Target, a Burkholderiales lysozyme (possibly a single domain of the protein): MKAALELLVSLIMRFEGCRLKAYRDVRGIWTIGWGETAGVKEGMVWTQAQADAVLRMRVSQFLLGVYKRAPMLWLEPPERAAACGSLAYNIGLGAFNASTVKRKTNSGEWELAANAFLLWNKSGGRVVNGLTLRRRRERGFYLSAGG

Starting minibinder, 72 residues: MKKKQLKLLTKEEKKIVKDFSPKQKKILSKAITAVVNNKFLLGDFPDLEDFSEKARDKFMNIVERIFDKYLK

Computed backbone of the complex, before any changes:
């Protein structure tokens, strides 16, 4: 679990970028830090320490939710859990729970689960190149399990 | 577990917690404290790997529900 936490923190830091002043993302949602949106308003400013602490708490929340929904991951290398956590962080735990990624992970069909990441590349009904690239990197991480 | 923490549990969850070992109750109490103080870090609970699958699932269901109530 600690290894999955640290891997997921590093994945989010790679994908989200860190901004200490609130900004609007591509969907128009107020965002700050490493991608946090809860309670974020125009004019909000964080320190780097605040951004990092919130990320670690959010990563822990999402990993808890991922392990609950995909208990097969307890038996797997931390890279699989971290990849699923990165997906869930981006699409939400509800969408993850409904996903083929979750179902195929729980049936041990790792390659099918990994390919199903690629389905999650749309915003507003249109494919977004940045999401496609992120999904491909998450898929690679999911399959990179050294175990 | 403290009386204040028991108030955070549903009636069904209180029944589940009665079946936890003293160690499991202590770990759950620590987790609940961390959630309500906005400081929960999953890496701080390595003992979850020692739970049975059933006990771990019940623990995680309780913690996630408290998350949903307190942190949205």
């Amino acid at each position: 679990m600690k290894a999955a936490l640290e891997l997921l923190v590093s994945l989010i830091m790679r994908f989200e970028g860190c901004r200490l002043k609130a900004y609007r993302d591509v969907r128009g949602i107020w965002t700050i830090g490493w991608g946090e949106t809860a309670g974020v308003k125009e004019g909000m400013v964080w320190t780097q320490a605040q951004a990092d602490a919130v990320l670690r708490m959010r990563v822990s929340q999402f990993l808890l939710g991922v392990y609950k929904r995909a208990p097969m991951l307890w038996l797997e290398p931390p890279e699989r859990a971290a990849a699923c956590g990165s997906l869930a962080y981006n699409i939400g735990l509800g969408a993850f729970n409904a996903s083929t990624v979750k179902r195929k992970t729980n049936s041990g069909e790792w390659e099918l689960a990994a390919n199903a990441f690629l389905l999650w590349n749309k915003s507003g009904g249109r494919v977004v190149n940045g999401l496609t690239l992120r999904r491909r990197r998450e898929r690679g991480f999911y399959l990179s399990a050294g175990g | 577990m403290k009386k204040k923490q028991l108030k955070l549990l549903t009636k069904e969850e209180k029944k589940i917690v009665k079946d936890f070992s003293p160690k499991q109750k202590k770990i759950l109490s620590k987790a609940i404290t961390a959630v309500v103080n906005n400081k929960f870090l999953l890496g701080d609970f390595p003992d979850l790997e020692d739970f049975s699958e059933k006990a771990r699932d019940k623990f995680m269901n309780i913690v996630e529900r408290i998350f949903d109530k307190y942190l949205k």

The site was a largely helical face of the target, combining nonpolar residues (Met1, Leu63, Leu64, Tyr67, Trp74), polar Ser60 and Gln61, and basic Arg56, Lys68 and Arg69. The binder met it with a loop around position 42 and with helices 4 and 5. All structures and effects described here were computed, and none was measured. Each step was compared with the reference, the best design up to that point.

## Step 1: Val63→Thr

Introduced into this binder, Val63→Thr was a predicted setback for binding. Val63, in helix 5, had packed against target Leu64, whereas the variant could not be placed reliably. Threonine has a similar shape, so the likely cost was a hydroxyl in a nonpolar contact.

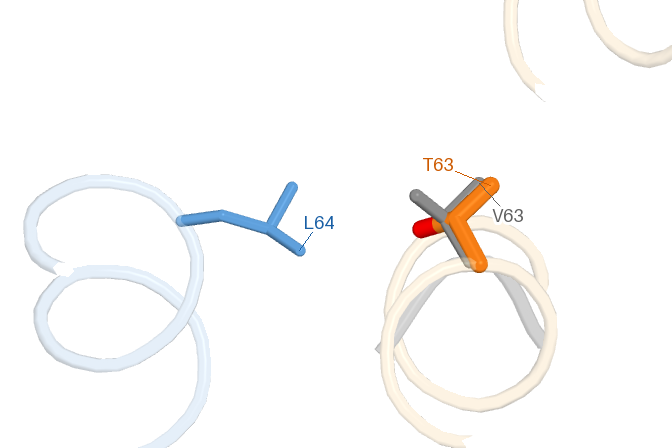
Val63→Thr overlaid on the reference pose near target Leu64, with the old side chain gray, the new one orange and target residues blue. The close-ups each come from a single predicted structure, whose polar contacts are dashed; some don't hold up in repeat predictions, and the text doesn't count them.

## Step 2: Arg56→Ser

Incorporating Arg56→Ser reduced predicted affinity. The binder's Arg56, also in helix 5, had rested on target Trp74, and no dependable pose emerged without it. Serine was probably too short to cover the indole ring.

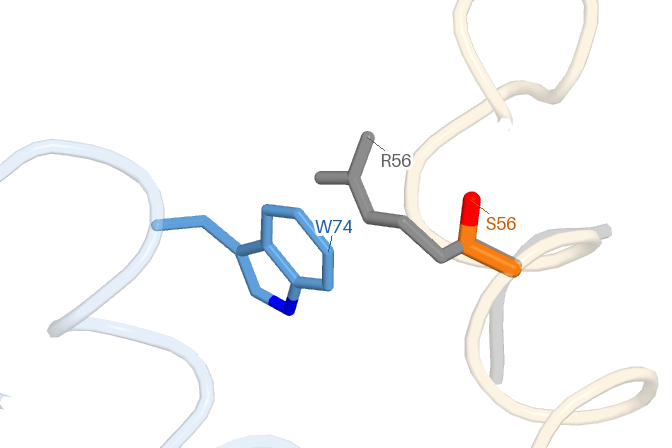
Arg56→Ser overlaid on the reference pose beside target Trp74.

## Step 3: Gly43→Phe

For the binder carrying Gly43→Phe, modelled association was disfavored relative to the reference. The loop glycine had only grazed target Lys2 and Leu5, and the variant's placement was uncertain. The ring may have lacked room, or the loop may have needed glycine's conformational freedom.

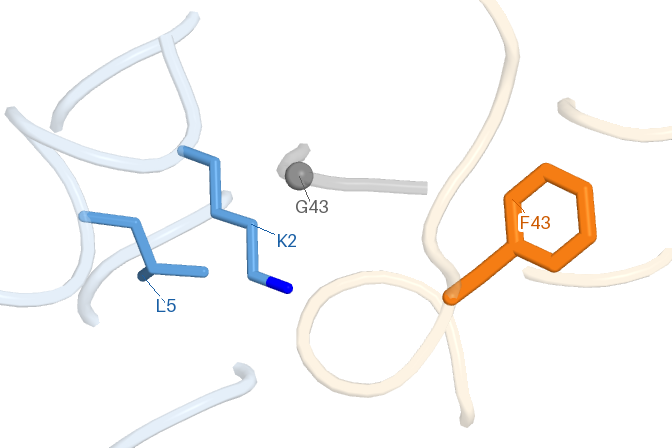
Gly43→Phe overlaid on the reference pose near target Lys2 and Leu5.

## Step 4: Leu42→Phe + Arg56→Ser + Phe67→Glu

With Leu42→Phe + Arg56→Ser + Phe67→Glu, predicted binding went down and the pose became unclear. Leu42 had packed against target Met1, Ser60, Leu63, Leu64 and Tyr67, with a backbone hydrogen bond to Ser60. Phe67, in helix 5, had covered target Gln61 and Leu64. Arg56→Ser had already been unfavorable alone, so the effects of the added bulk and charge remained unknown.

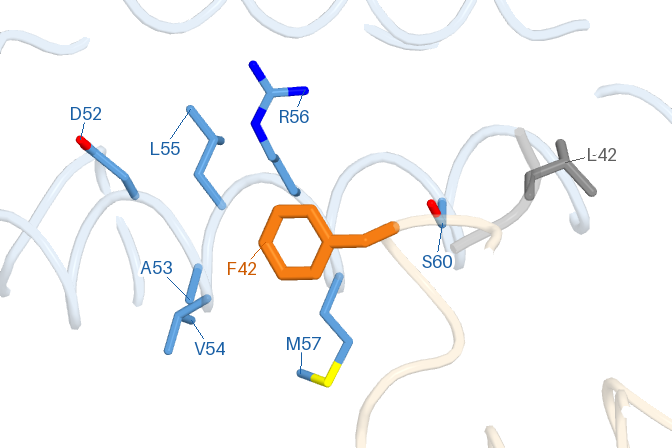
Leu42→Phe overlaid on the reference pose near target Arg56, Met57 and Ser60.

## Step 5: Phe45→Glu

Phe45→Glu was a setback for computed binding. The loop residue Phe45 had made only marginal contact with target Met1, which hardly explained the loss of a reliable pose. The ring may instead have supported the loop itself.

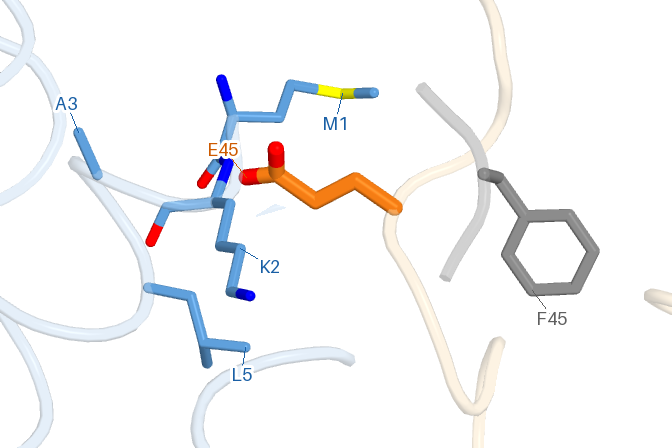
Phe45→Glu overlaid on the reference pose near target Met1, Lys2, Ala3 and Leu5.

## Step 6: Phe40→Trp

Incorporating Phe40→Trp lowered expected affinity. Phe40 had packed from the loop onto target Ser60, but the variant found no well-defined position. Both side chains are aromatic, suggesting that the larger indole fitted poorly against the target helix.

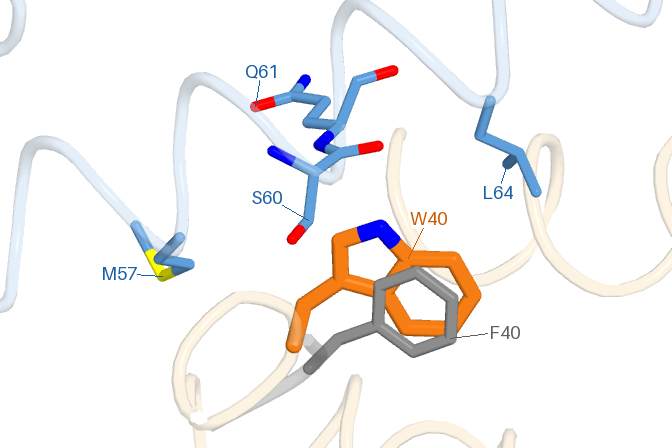
Phe40→Trp overlaid on the reference pose near target Met57, Ser60, Gln61 and Leu64.

## Step 7: Glu49→Trp + Asn61→Tyr + Glu64→Trp

With Glu49→Trp + Asn61→Tyr + Glu64→Trp, association was predicted to be less favorable, and the binder's position was unresolved. Glu49, in helix 4, had brushed target Met1 and Trp74. In helix 5, Asn61 had packed on target Lys68, and Glu64 had formed salt bridges with Lys68 and Arg69. Losing acidic groups near this basic patch was a plausible cause, although no mutation was isolated.

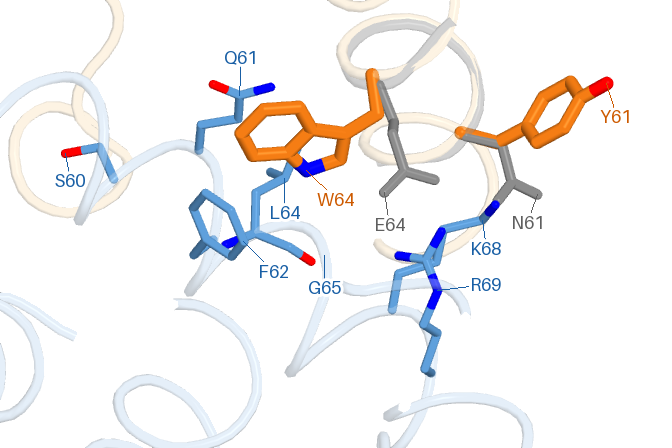
Glu64→Trp and Asn61→Tyr overlaid on the reference pose near target Leu64, Lys68 and Arg69.

## Step 8: Phe45→Leu + Pro46→Arg + Met60→Ile

Under Phe45→Leu + Pro46→Arg + Met60→Ile, modelled binding fell, with no trustworthy pose. Phe45 and Pro46 had lain at the fringe of target Met1, while Met60 had reached from helix 5 to target Leu64, Tyr67, Lys68 and Trp74. A branched residue in that space or altered geometry near helix 4 could each have been responsible.

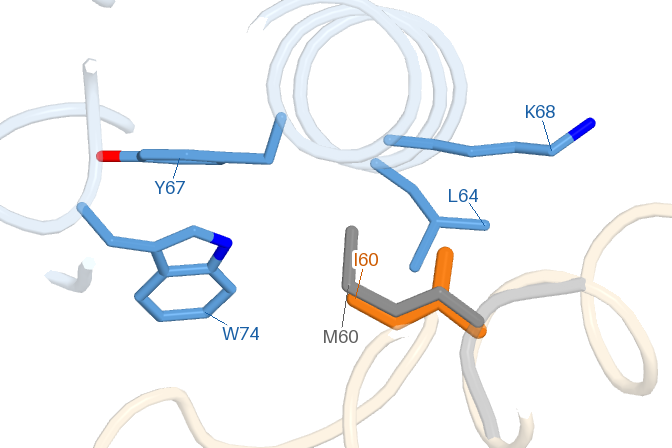
Met60→Ile overlaid on the reference pose among target Leu64, Tyr67, Lys68 and Trp74.

## Step 9: Leu41→Glu + Arg56→Asn + Leu71→Phe

Introduced together, Leu41→Glu + Arg56→Asn + Leu71→Phe set predicted binding back and left the pose in doubt. Loop residue Leu41 had packed on target Arg56, and Leu71 had skimmed target Met57 and Arg58. Shortening the binder's own Arg56 may again have uncovered target Trp74, but the contributions could not be separated.

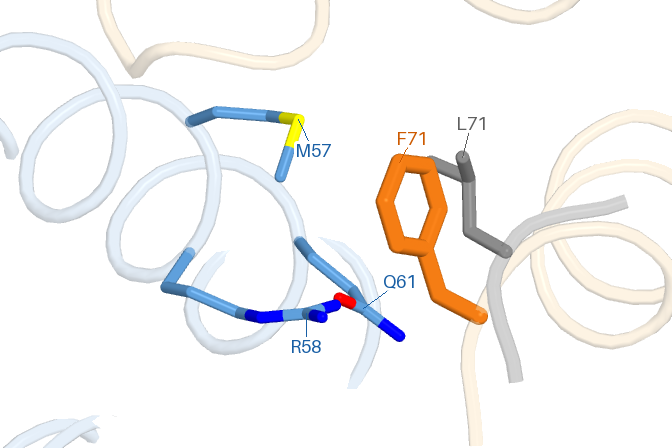
Leu71→Phe overlaid on the reference pose near target Met57, Arg58 and Gln61.

## Step 10: Phe45→Ile

Incorporating Phe45→Ile reduced computed affinity. The light contact with target Met1 again gave way to an uncertain placement. Since isoleucine is also nonpolar, the size or flat shape of phenylalanine appeared to matter.

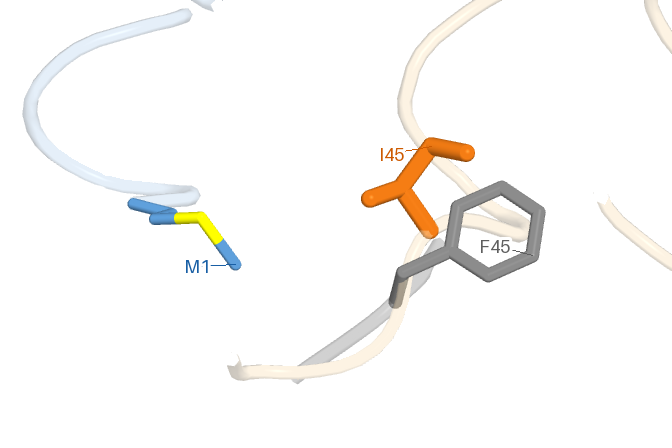
Phe45→Ile overlaid on the reference pose beside target Met1.

## Step 11: Leu41→Ile

For the binder carrying Leu41→Ile, predicted association was favored over the reference. Both residues packed on target Arg56, so the contacts did not explain the gain. Branching closer to the backbone may have steadied the loop. This variant became the reference.

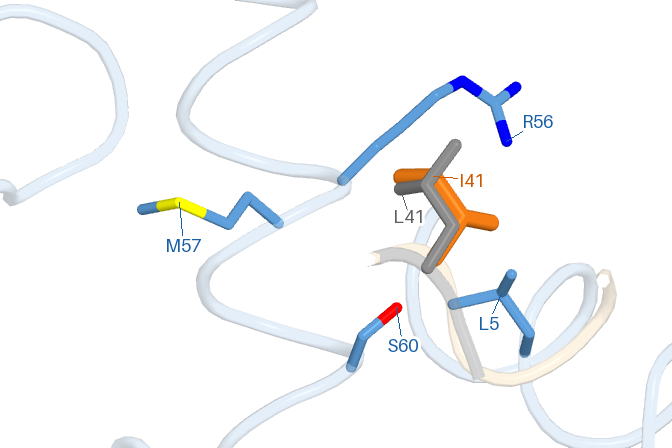
Leu41→Ile near target Leu5, Arg56, Met57 and Ser60.

## Step 12: Ile41→Glu + Val63→Leu + Phe67→Ser

With Ile41→Glu + Val63→Leu + Phe67→Ser, predicted binding dropped sharply, and no convincing pose remained. Ile41 had packed on target Arg56, Val63 on Leu64, and Phe67 on Met57 and Gln61. Glutamate might have paired with the arginine, but any such benefit apparently failed to offset the combined changes in nonpolar packing.

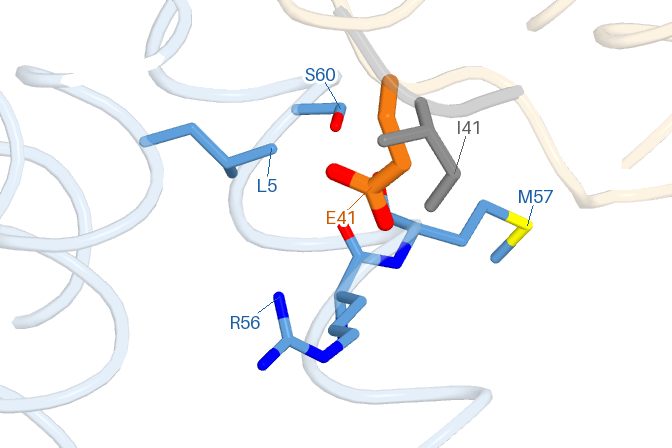
Ile41→Glu overlaid on the reference pose near target Leu5, Arg56, Met57 and Ser60.

## Step 13: Leu42→Ile

Introduced into this binder, Leu42→Ile was an improvement for modelled binding. Isoleucine kept the packing on target Met1, Ser60, Leu63 and Leu64 and the backbone hydrogen bond to Ser60, while exchanging contact with Tyr67 for Leu5. Its shape probably suited this largely nonpolar pocket better. The mutation joined Ile41 in the reference.

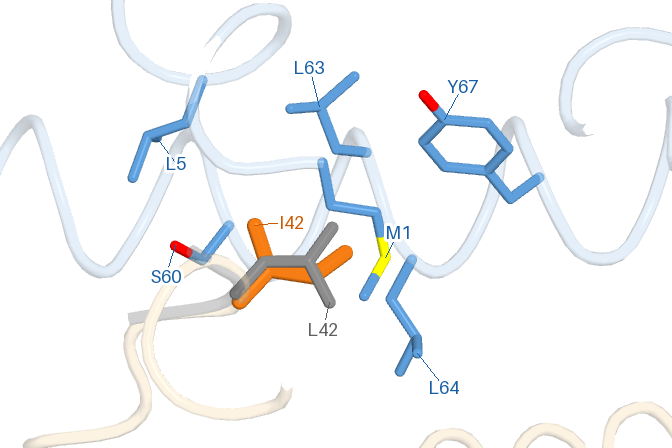
Leu42→Ile among target Met1, Leu5, Ser60, Leu63, Leu64 and Tyr67.

## Step 14: Lys39→Leu + Ile42→Met + Phe67→Thr

Incorporating Lys39→Leu + Ile42→Met + Phe67→Thr greatly reduced expected affinity and left the binder without a settled position. Lys39 had only grazed target Met57, whereas Ile42 had filled the pocket and Phe67 had covered target Gln61 and Leu64. The latter mutations were the likelier causes, though neither was tested alone.

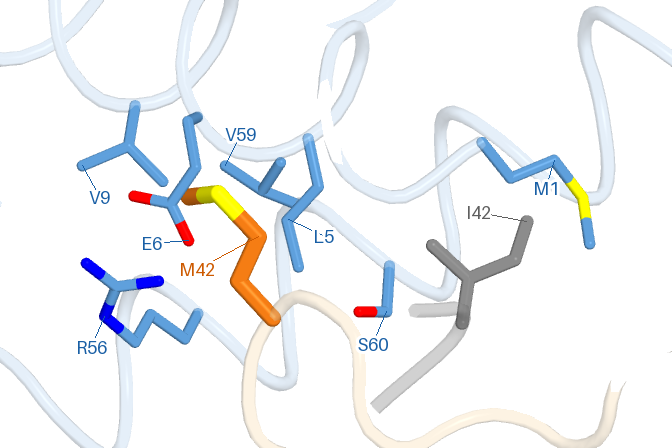
Ile42→Met overlaid on the reference pose near target Met1, Leu5, Arg56 and Ser60.

## Step 15: Glu64→Gln

For the binder carrying Glu64→Gln, computed association was strongly disfavored. Glu64 had formed salt bridges with target Lys68 and Arg69, and the variant could not be positioned with confidence. Glutamine preserves the size but removes the charge, pointing to the carboxylate as the important feature.

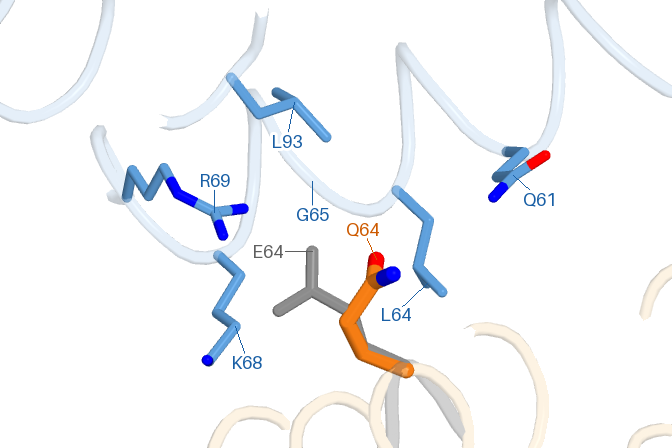
Glu64→Gln overlaid on the reference pose near target Lys68 and Arg69.

## Step 16: Asn61→Lys

With Asn61→Lys, predicted binding fell steeply. Asn61 had rested against target Lys68, and the replacement yielded no reliable pose. Repulsion between the lysines was the simplest interpretation.

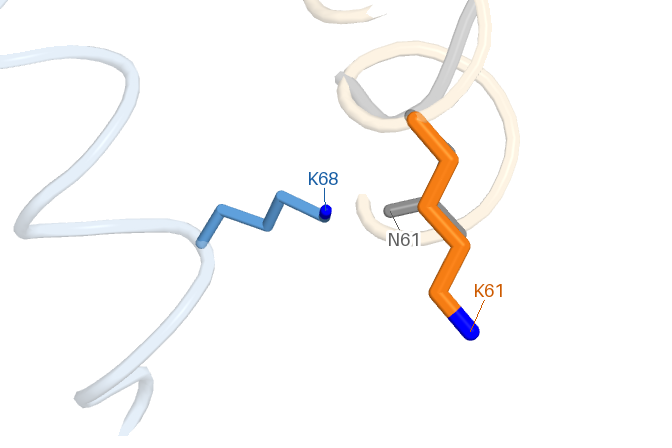
Asn61→Lys overlaid on the reference pose beside target Lys68.

## Step 17: Met60→Ala + Asn61→Asp + Leu71→Gln

Introduced together, Met60→Ala + Asn61→Asp + Leu71→Gln improved predicted binding. Asp61 kept the packing on target Lys68 and added a salt bridge to it. Ala60 still touched target Leu64 and Lys68 but no longer reached Tyr67 or Trp74, and Gln71 stayed at the edge of Met57 and Arg58.

Elsewhere, Phe40 gained contact with target Leu64 and Glu49 with Met1, while Glu64 lost its bridge to Lys68 and Phe67 its packing on Leu64. A benefit from the new negative charge would fit step 16, but no mutation could be credited individually. All three were carried forward.

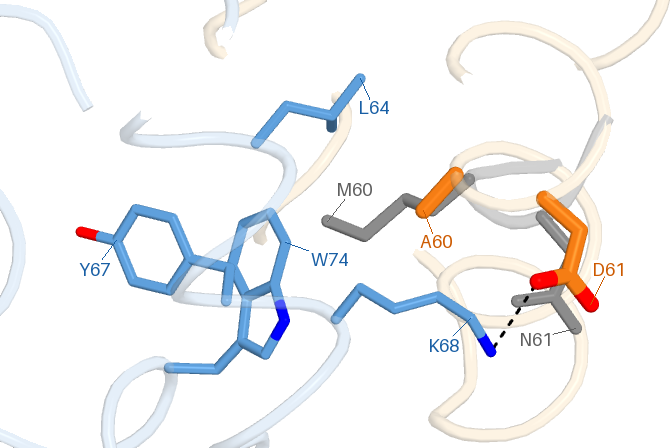
Met60→Ala and Asn61→Asp near target Leu64, Tyr67, Lys68 and Trp74.

## Step 18: Asp68→Glu

Incorporating Asp68→Glu left modelled affinity essentially unchanged. Neither residue, in helix 5, made a persistent contact with the target, and the charge was conserved. The reference kept Asp68.

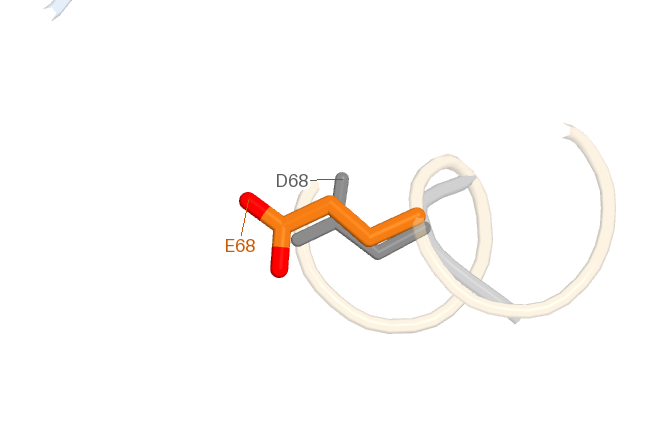
Asp68→Glu, with no target residue close enough to be drawn.

## Step 19: Asn38→Gly

For the binder carrying Asn38→Gly, association was predicted to be favored over the reference. Both loop residues only skimmed target Met57, so the local contact offered no explanation. Elsewhere, Phe67 gained packing on target Met57 and Gln71 a backbone hydrogen bond to Arg58, while Phe40 left Leu64. Glycine may have let the binder settle differently. The mutation was retained.

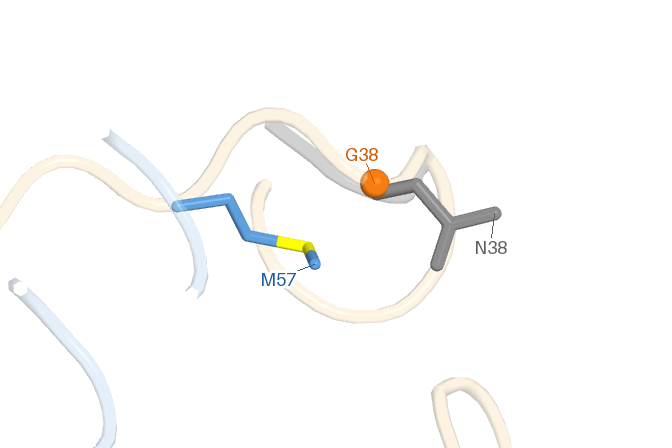
Asn38→Gly beside target Met57.

## Final design

The best design overall had the sequence: MKKKQLKLLTKEEKKIVKDFSPKQKKILSKAITAVVNGKFIIGDFPDLEDFSEKARDKFADIVERIFDKYQK

It carried Asn38→Gly + Leu41→Ile + Leu42→Ile + Met60→Ala + Asn61→Asp + Leu71→Gln and was predicted to bind far better than the start, with a confidently modelled interface. In this model, Ile42 also reached target Tyr67, and Asp57 formed a salt bridge with target Lys68.

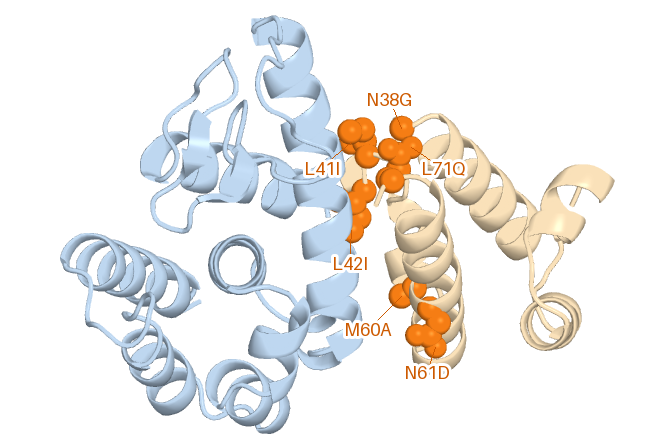
The final complex, with the target pale blue, the binder pale orange and side chains differing from the start as orange spheres.

## What the predictions favored

In the binder's loop, the predictions favored isoleucine at 41 against target Arg56 and at 42 in the pocket around target Leu63, with a backbone hydrogen bond to Ser60. They also favored phenylalanine at 40 and 45, and glycine at 38 and 43. In helix 5, they favored nonpolar Val63 on target Leu64 and the long Arg56 on target Trp74, which Leu48 and Glu49 also covered. Phe67 remained on target Met57 and Gln61, although its replacements were only tested in combinations.

Opposite target Lys68 and Arg69, the preferred surface was acidic, formed by Asp57, Asp61 and Glu64. Alanine sufficed at 60, at least alongside Asp61 and Gln71. The changes to avoid, on these predictions, were neutralizing Glu64, placing a positive charge at 61, making 63 polar, shortening 56, enlarging 40 or 43, and removing the ring at 45.